Editing a minibinder against a plant superoxide dismutase

The surface this binder covered was a set of largely hydrophobic β-strands and their neighbouring loops on superoxide dismutase from a flowering plant (Mesangiospermae). The binder had 75 residues, forming three helices and a short C-terminal strand.

Target, possibly one domain of the full protein: MVKAVAVLGSSSGVAGTIFFTQEGDGPTTVTGNASGLKPGLHGFHVHALGDTTNGCMSTGPHFNPGGKEHGAPEDKNRHAGDLGNVTVADDGTVTFTIIDNQIPLTGANSIVGRAVVVHADPDDLGKGRLQ

Starting binder: QFDVKLEMRKMKRYFKKQGMKDQLRNFKRMERNNRARLERDIRAAYEYALKDAKENDDDEEFIRPSPIIFRVVDQ

A model of the two together, with the target as the first chain:
Amino acid sequence: MVKAVAVLGSSSGVAGTIFFTQEGDGPTTVTGNASGLKPGLHGFHVHALGDTTNGCMSTGPHFNPGGKEHGAPEDKNRHAGDLGNVTVADDGTVTFTIIDNQIPLTGANSIVGRAVVVHADPDDLGKGRLQ
Amino acid sequence: QFDVKLEMRKMKRYFKKQGMKDQLRNFKRMERNNRARLERDIRAAYEYALKDAKENDDDEEFIRPSPIIFRVVDQ
């Protein structure tokens, strides 16, 4: 079992932790909790660079080693980092679990050292590319 | 007790071993330009990972926490 962790920053009062666990070559299980977020849907992505010196702007694009388009987590045509949305409760908190096969913790496509971003706005789940 | 400099060396060794050249280059740049922030983030991540390992019966061999820092984008 391989584990990793992301600690959410405190720029506007957002705080939390996200754990990643992978057994062998199996899916990665993402378990997170956060507080200080606006209620509703927030886009949740892995970005290419673990550089937060200019907020999410310095983290680069969605992690996309396959050269694909933005999509929903269930789409074949998606960025590896496209993890959809998390739903924040009315009290500004969220606890979530995501299981995904495109964000490994070992190998050249490992997400270790990259950035996990919880966006202010909802993810469109790739609908913009078809609309 | 926790040696952040040792952890930073372990992370660079991990990136080399995995063939993650872009991440190694980015990590070294942050090390040069923003070391205090990088160290703070690694220390925080290590503390959370250690607590989790103890609660779930300590597989001491897990990949060390990456300095993944996020910011809620207001746009």

Nothing here was measured: the structures were predicted, and every effect on binding came from a model's assessment of the interface.

At the start, the binder's first helix lay against the target's loop from Leu105 to Gly113. Its second helix made salt bridges to the target's Arg114 and Asp51, and its third covered the target's Val7, Thr17 and Phe19. The binder's tail ran along the target's Ala115 to Ala120. Each variant was compared with the reference, meaning the best design up to that point.

1. A49K left predicted binding about the same. In the third helix, the binder's Ala49 had only grazed the target's Val5 and Phe19. Lysine packed against Val5, as its long aliphatic stem allows, but formed no salt bridge. The starting design remained the reference.

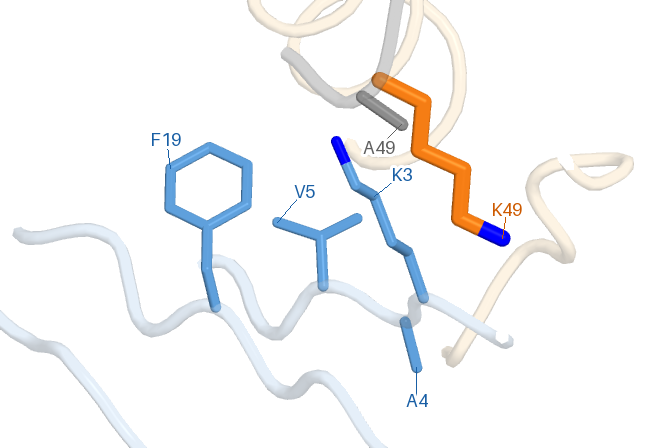
A49K near the target's Lys3, Ala4, Val5 and Phe19, with the old side chain gray, the new one orange and target residues blue. Dashes in these pictures mark polar contacts in a single prediction; some don't hold up in repeat predictions, and the text doesn't count them.

2. P67N was predicted to stabilize the complex. Pro67, in the loop before the binder's strand, had made little contact. Asn67 hydrogen-bonded to the backbone of the target's Lys3, packed on Lys3 and Ala4, and paired backbone to backbone with Val5. Unlike proline, asparagine has a backbone NH, which probably helped the loop pair with this strand. The pose shifted too: the binder's Ile69 now sat among hydrophobic target residues, and its Phe70 paired with the target's Arg114 and Val116. The edit was kept.

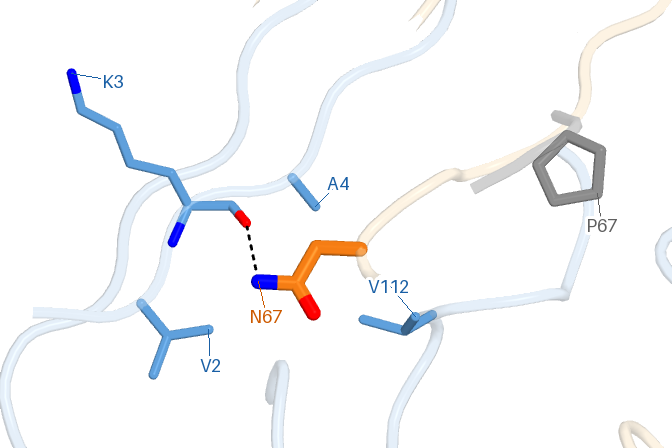
P67N beside the target's Val2, Lys3, Ala4 and Val112, with the old binder laid onto the new pose.

3. With I69L, the modelled interaction got weaker. The binder's Ile69 had filled a pocket formed by the target's Ala4, Ala6, Phe20, Ile111, Ala115 and Val116, while its backbone bonded to Val5. Leucine lost all of this, merely brushing Thr52 and Val116. Since the two residues are isomers, shape or strand preference was a likelier cause than size.

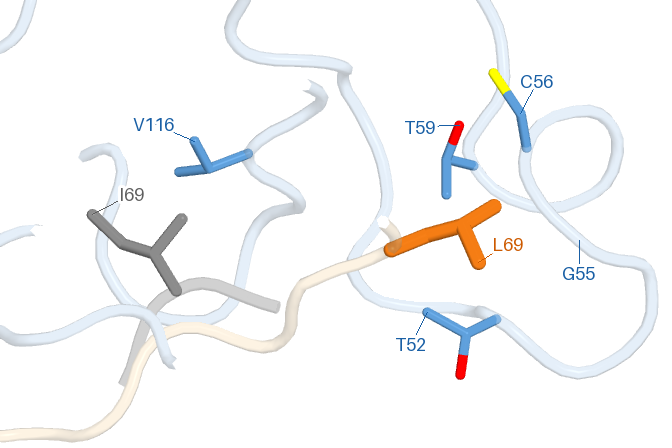
I69L with the target's Thr52, Gly55 and Val116, the old binder overlaid on the new pose.

4. N26H/F70W/Q75R was computed to be strongly unfavorable. The binder's His26 added contact with the target's Leu49, and Arg75 remained as loosely engaged as Gln75. On the binder's strand, Phe70 had packed on the target's Gly50, Gly113 and Ala115. In a shifted pose, Trp70 lay on Leu8 and Val116 instead, without the backbone bonds to Arg114 and Val116. That lost pairing was a plausible cause, though the three edits could not be separated.

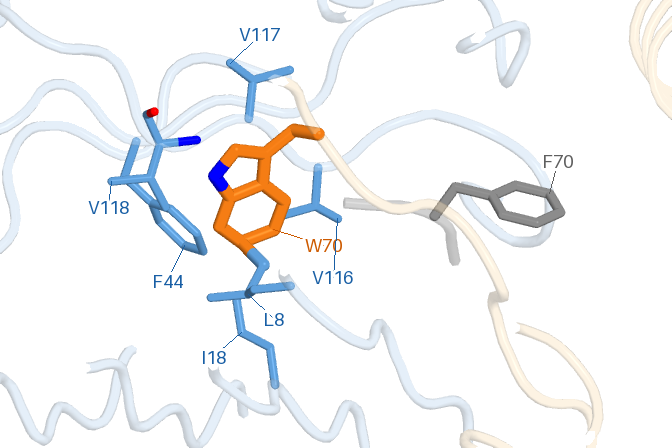
F70W near the target's Leu8, Val116 and Val118, with the old binder superposed on the new pose.

5. I69R was predicted to destabilize the complex. Arginine gave up the hydrophobic pocket and the backbone bond to the target's Val5, barely reaching Gly113 and Arg114 as the pose moved. Burying a charge among nonpolar side chains is costly, which probably kept it out.

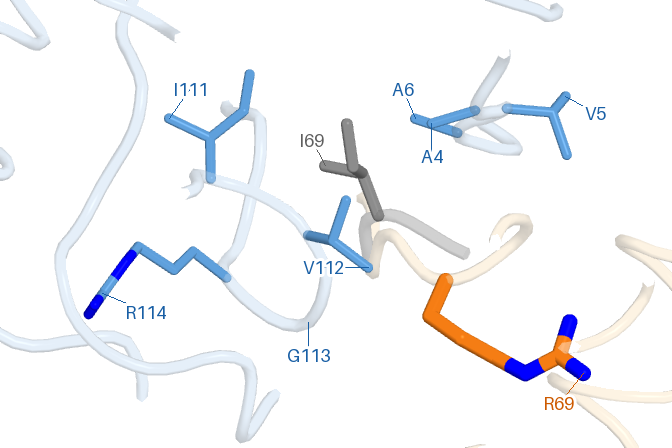
I69R with the target's Ala4, Val5, Ala6, Ile111 and Arg114.

6. The R71Q variant was predicted to bind more tightly. On the binder's strand, glutamine did just what arginine had done, packing on the target's Val7 and Leu8 and hydrogen-bonding to the backbone of Val7 and Gly9. The binder's first helix even lost some contacts, so the contacts did not explain the gain. R71Q joined P67N in the reference.

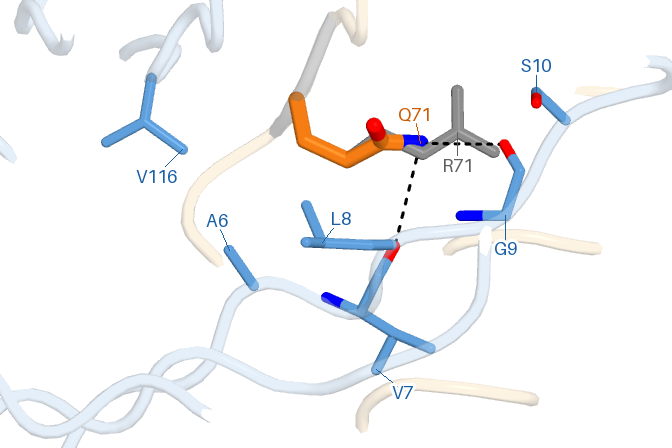
R71Q alongside the target's Val7, Leu8 and Gly9.

7. M20D weakened the modelled interaction. Met20, between the binder's first two helices, had hardly touched the target's Ser110. Aspartate gained a salt bridge to the target's Arg114, but the binder's Gln23 lost its packing on Gly113 and Arg114 and exchanged its bond to Val112 for others. Arg114 already had a partner in the binder's Asp22, so a second acid may have offered too little to offset the disturbance.

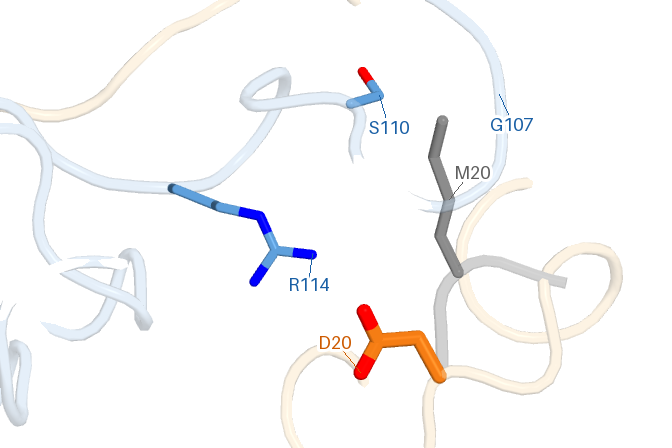
M20D near the target's Gly107, Ser110 and Arg114.

8. R37H/A49H/I69V was computed to be strongly favorable. In the binder's third helix, His37 stayed at the fringe of the target's Thr52, as arginine had, while His49 packed on the target's Lys3 and Ala4, which alanine had not reached. The binder's Val69 held the backbone bond to the target's Val5 and the packing on Phe20, Ile111, Ala115 and Val116, but no longer touched Ala4 or Ala6. This variant alone could not show which edit mattered, and all three were carried forward.

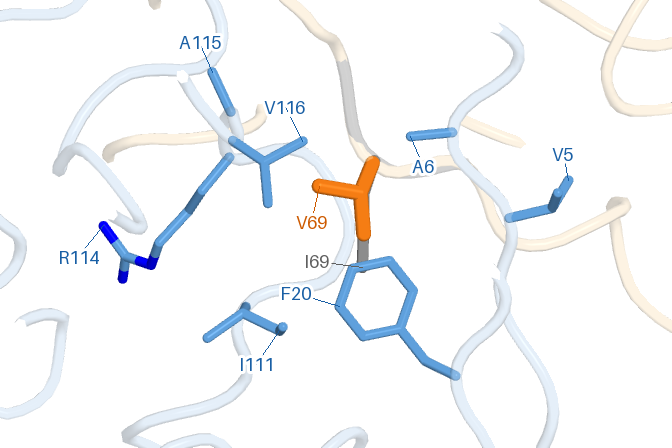
I69V among the target's Val5, Phe20, Ile111, Ala115 and Val116.

9. M30S/V69F/F70L was predicted to destabilize the complex greatly. Ser30, in the binder's second helix, replaced packing on the target's Gly50 and Asp51 with a hydrogen bond to Asp51. The pose shifted, leaving the binder's Phe69 outside the pocket on the target's Val7, and its Leu70 on the target's Thr52 and Val117. The backbone pairing of binder residues 67, 69 and 70 was lost. Phenylalanine may have been too bulky for the pocket, but no single edit could be blamed.

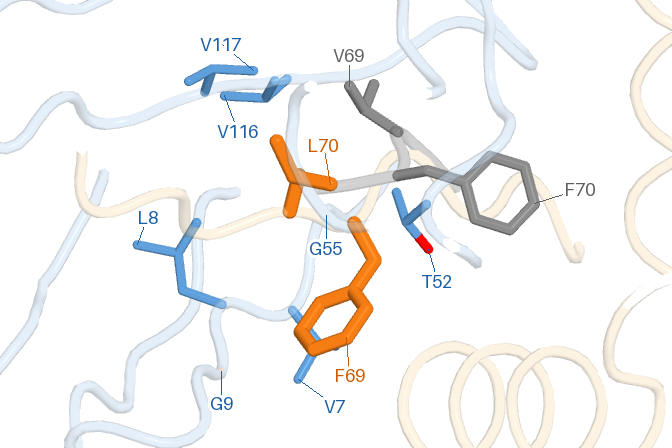
V69F/F70L with the target's Val7, Thr52 and Val117, the old binder laid onto the new pose.

10. For R29P, the modelled interaction got much weaker. Arg29, in the binder's second helix, had formed a salt bridge with the target's Asp51, whereas proline made only a backbone hydrogen bond to Thr52. The pose changed, and the binder also lost its Asp22 salt bridge and Met30 packing. Proline both removes the charge and tends to break helices, and either could have contributed.

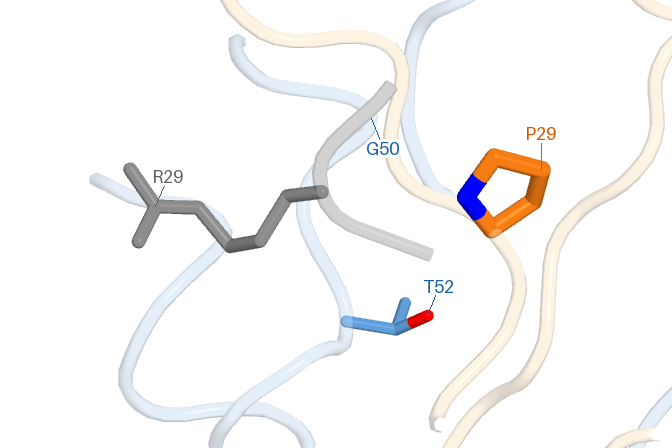
R29P by the target's Gly50 and Thr52, with the old binder overlaid on the new pose.

11. D22E was computed to be roughly neutral. Glutamate preserved the salt bridge from the binder's second helix to the target's Arg114 and added packing on Leu49. Either length of acid apparently served, and the reference kept Asp22.

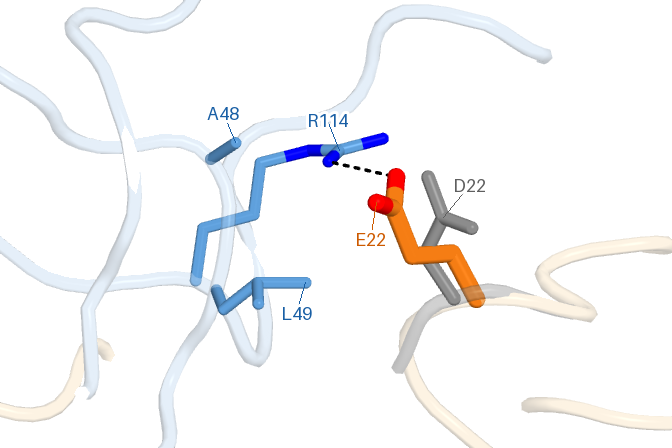
D22E with the target's Ala48, Leu49 and Arg114.

12. The V69L variant was predicted to bind far more weakly. This time leucine stayed in the pocket, bonded to the target's Val5 and touching Ala6, Phe20 and Ile111, but it missed Ala115 and Val116. The binder's Phe70 also lost the target's Ala115, and its Asp22 lost the salt bridge. Together with variant 3, this suggested that a side chain branching one carbon farther out fitted the site poorly.

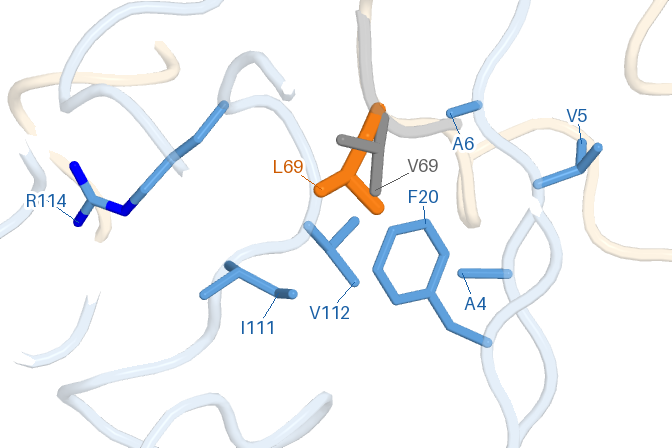
V69L among the target's Val5, Ala6, Phe20 and Ile111.

13. V69I made no real difference to predicted binding. Isoleucine retained all of valine's contacts and regained the target's Ala4 and Ala6. Both residues are β-branched and favor an extended backbone, which may be why both suited the pocket. The result also implied that the gain in variant 8 came mainly from one or both histidines. Val69 stayed in the reference.

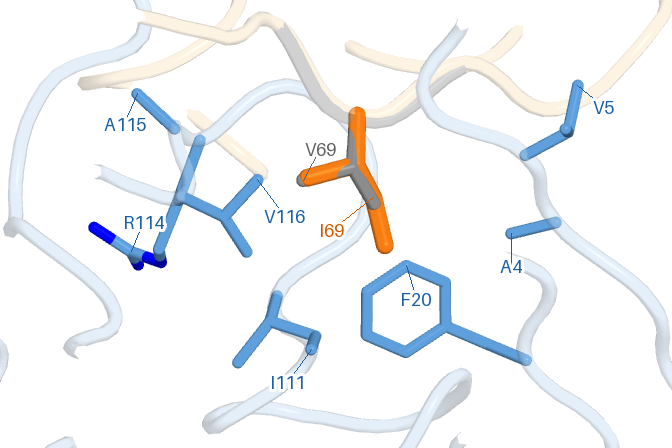
V69I with the target's Ala4, Phe20, Ile111, Ala115 and Val116.

14. H49L was computed to be highly unfavorable. The binder's His49 had packed on the target's Lys3 and Ala4, but leucine touched Val5 instead, as lysine had in variant 1. The binder's Asn67 and Gln75 also lost packing contacts. Of the residues tried here, only histidine packed on Lys3 and Ala4, suggesting that its flat, polar ring suited the start of this target strand.

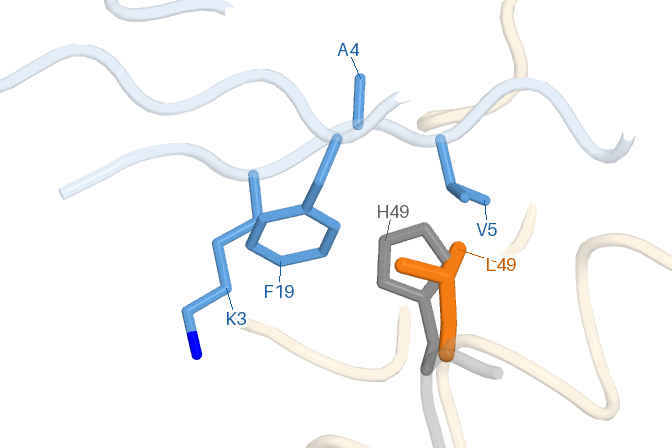
H49L near the target's Lys3, Ala4, Val5 and Phe19.

15. With F70I, the complex was predicted to be severely destabilized. In a shifted pose, the binder's Ile70 packed on the target's Ala6, Leu8 and Val116, abandoning Gly50, Gly113 and Ala115 and the backbone bonds to Arg114 and Val116. The binder's Tyr48 also came off the target's Val5 and Phe19. Tryptophan and leucine at 70 had likewise lacked those bonds, so hydrophobicity alone seemed insufficient to hold the strand in register.

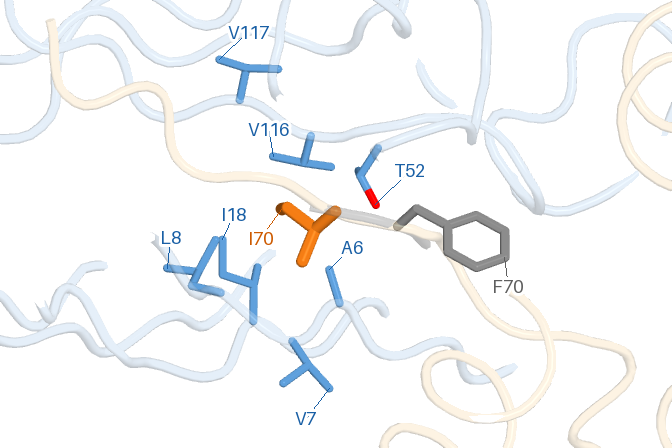
F70I with the target's Ala6, Leu8 and Val116, the old binder superposed on the new pose.

16. M30L/F70D/Q71A was predicted to bind more weakly. The binder's Leu30 kept contact with the target's Asp51 but lost Gly50, and its Ala71 touched the target's Ala6 and Leu8 rather than Val7 and Leu8. Asp70 preserved both backbone bonds and packed on the target's Gly50, Thr52 and Ala115. The pairing thus did not require a ring, and its survival may explain why this loss was milder than in other variants that changed position 70. The cost could not be assigned to one edit.

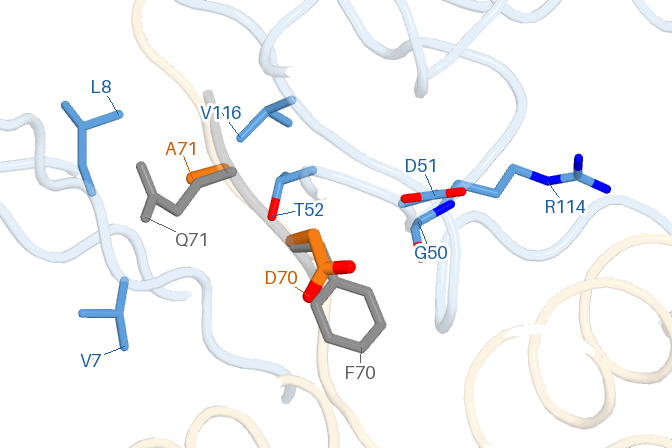
F70D/Q71A with the target's Val7, Leu8, Gly50, Thr52, Arg114 and Val116.

The best design overall was variant 8, carrying R37H/A49H/P67N/I69V/R71Q. It was predicted to bind far more tightly than the start, with a confidently modelled interface.

Its sequence: QFDVKLEMRKMKRYFKKQGMKDQLRNFKRMERNNRAHLERDIRAAYEYHLKDAKENDDDEEFIRPSNIVFQVVDQ

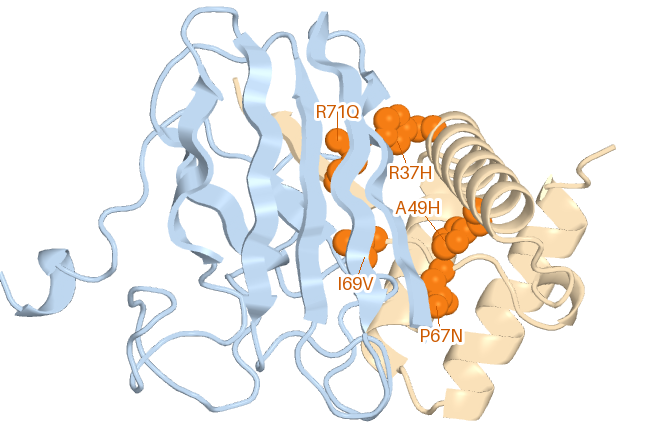
The final complex, with the target pale blue, the binder pale orange and side chains that differ from the start as orange spheres.

For this target, the predictions favored a binder whose tail paired with two target segments, Lys3 to Val5 on one side and Gly113 to Ala120 on the other. In the binder, that meant Asn rather than Pro at 67, a β-branched Val or Ile at 69 for the pocket by the target's Phe20 and Ile111, Phe at 70 and Gln rather than Arg at 71. The binder's Val72 and Asp74 continued the backbone pairing, though neither was varied.

On the binder's helices, the predictions favored His at 49 against the target's Lys3 and Ala4, either acid at 22 for the target's Arg114, and keeping Arg29 opposite the target's Asp51. They disfavored Leu or Arg at 69, Ile at 70, Leu at 49, Pro at 29 and Asp at 20. Added contacts were a poor guide by themselves, and most predicted losses came with disturbed tail pairing or a broken salt bridge.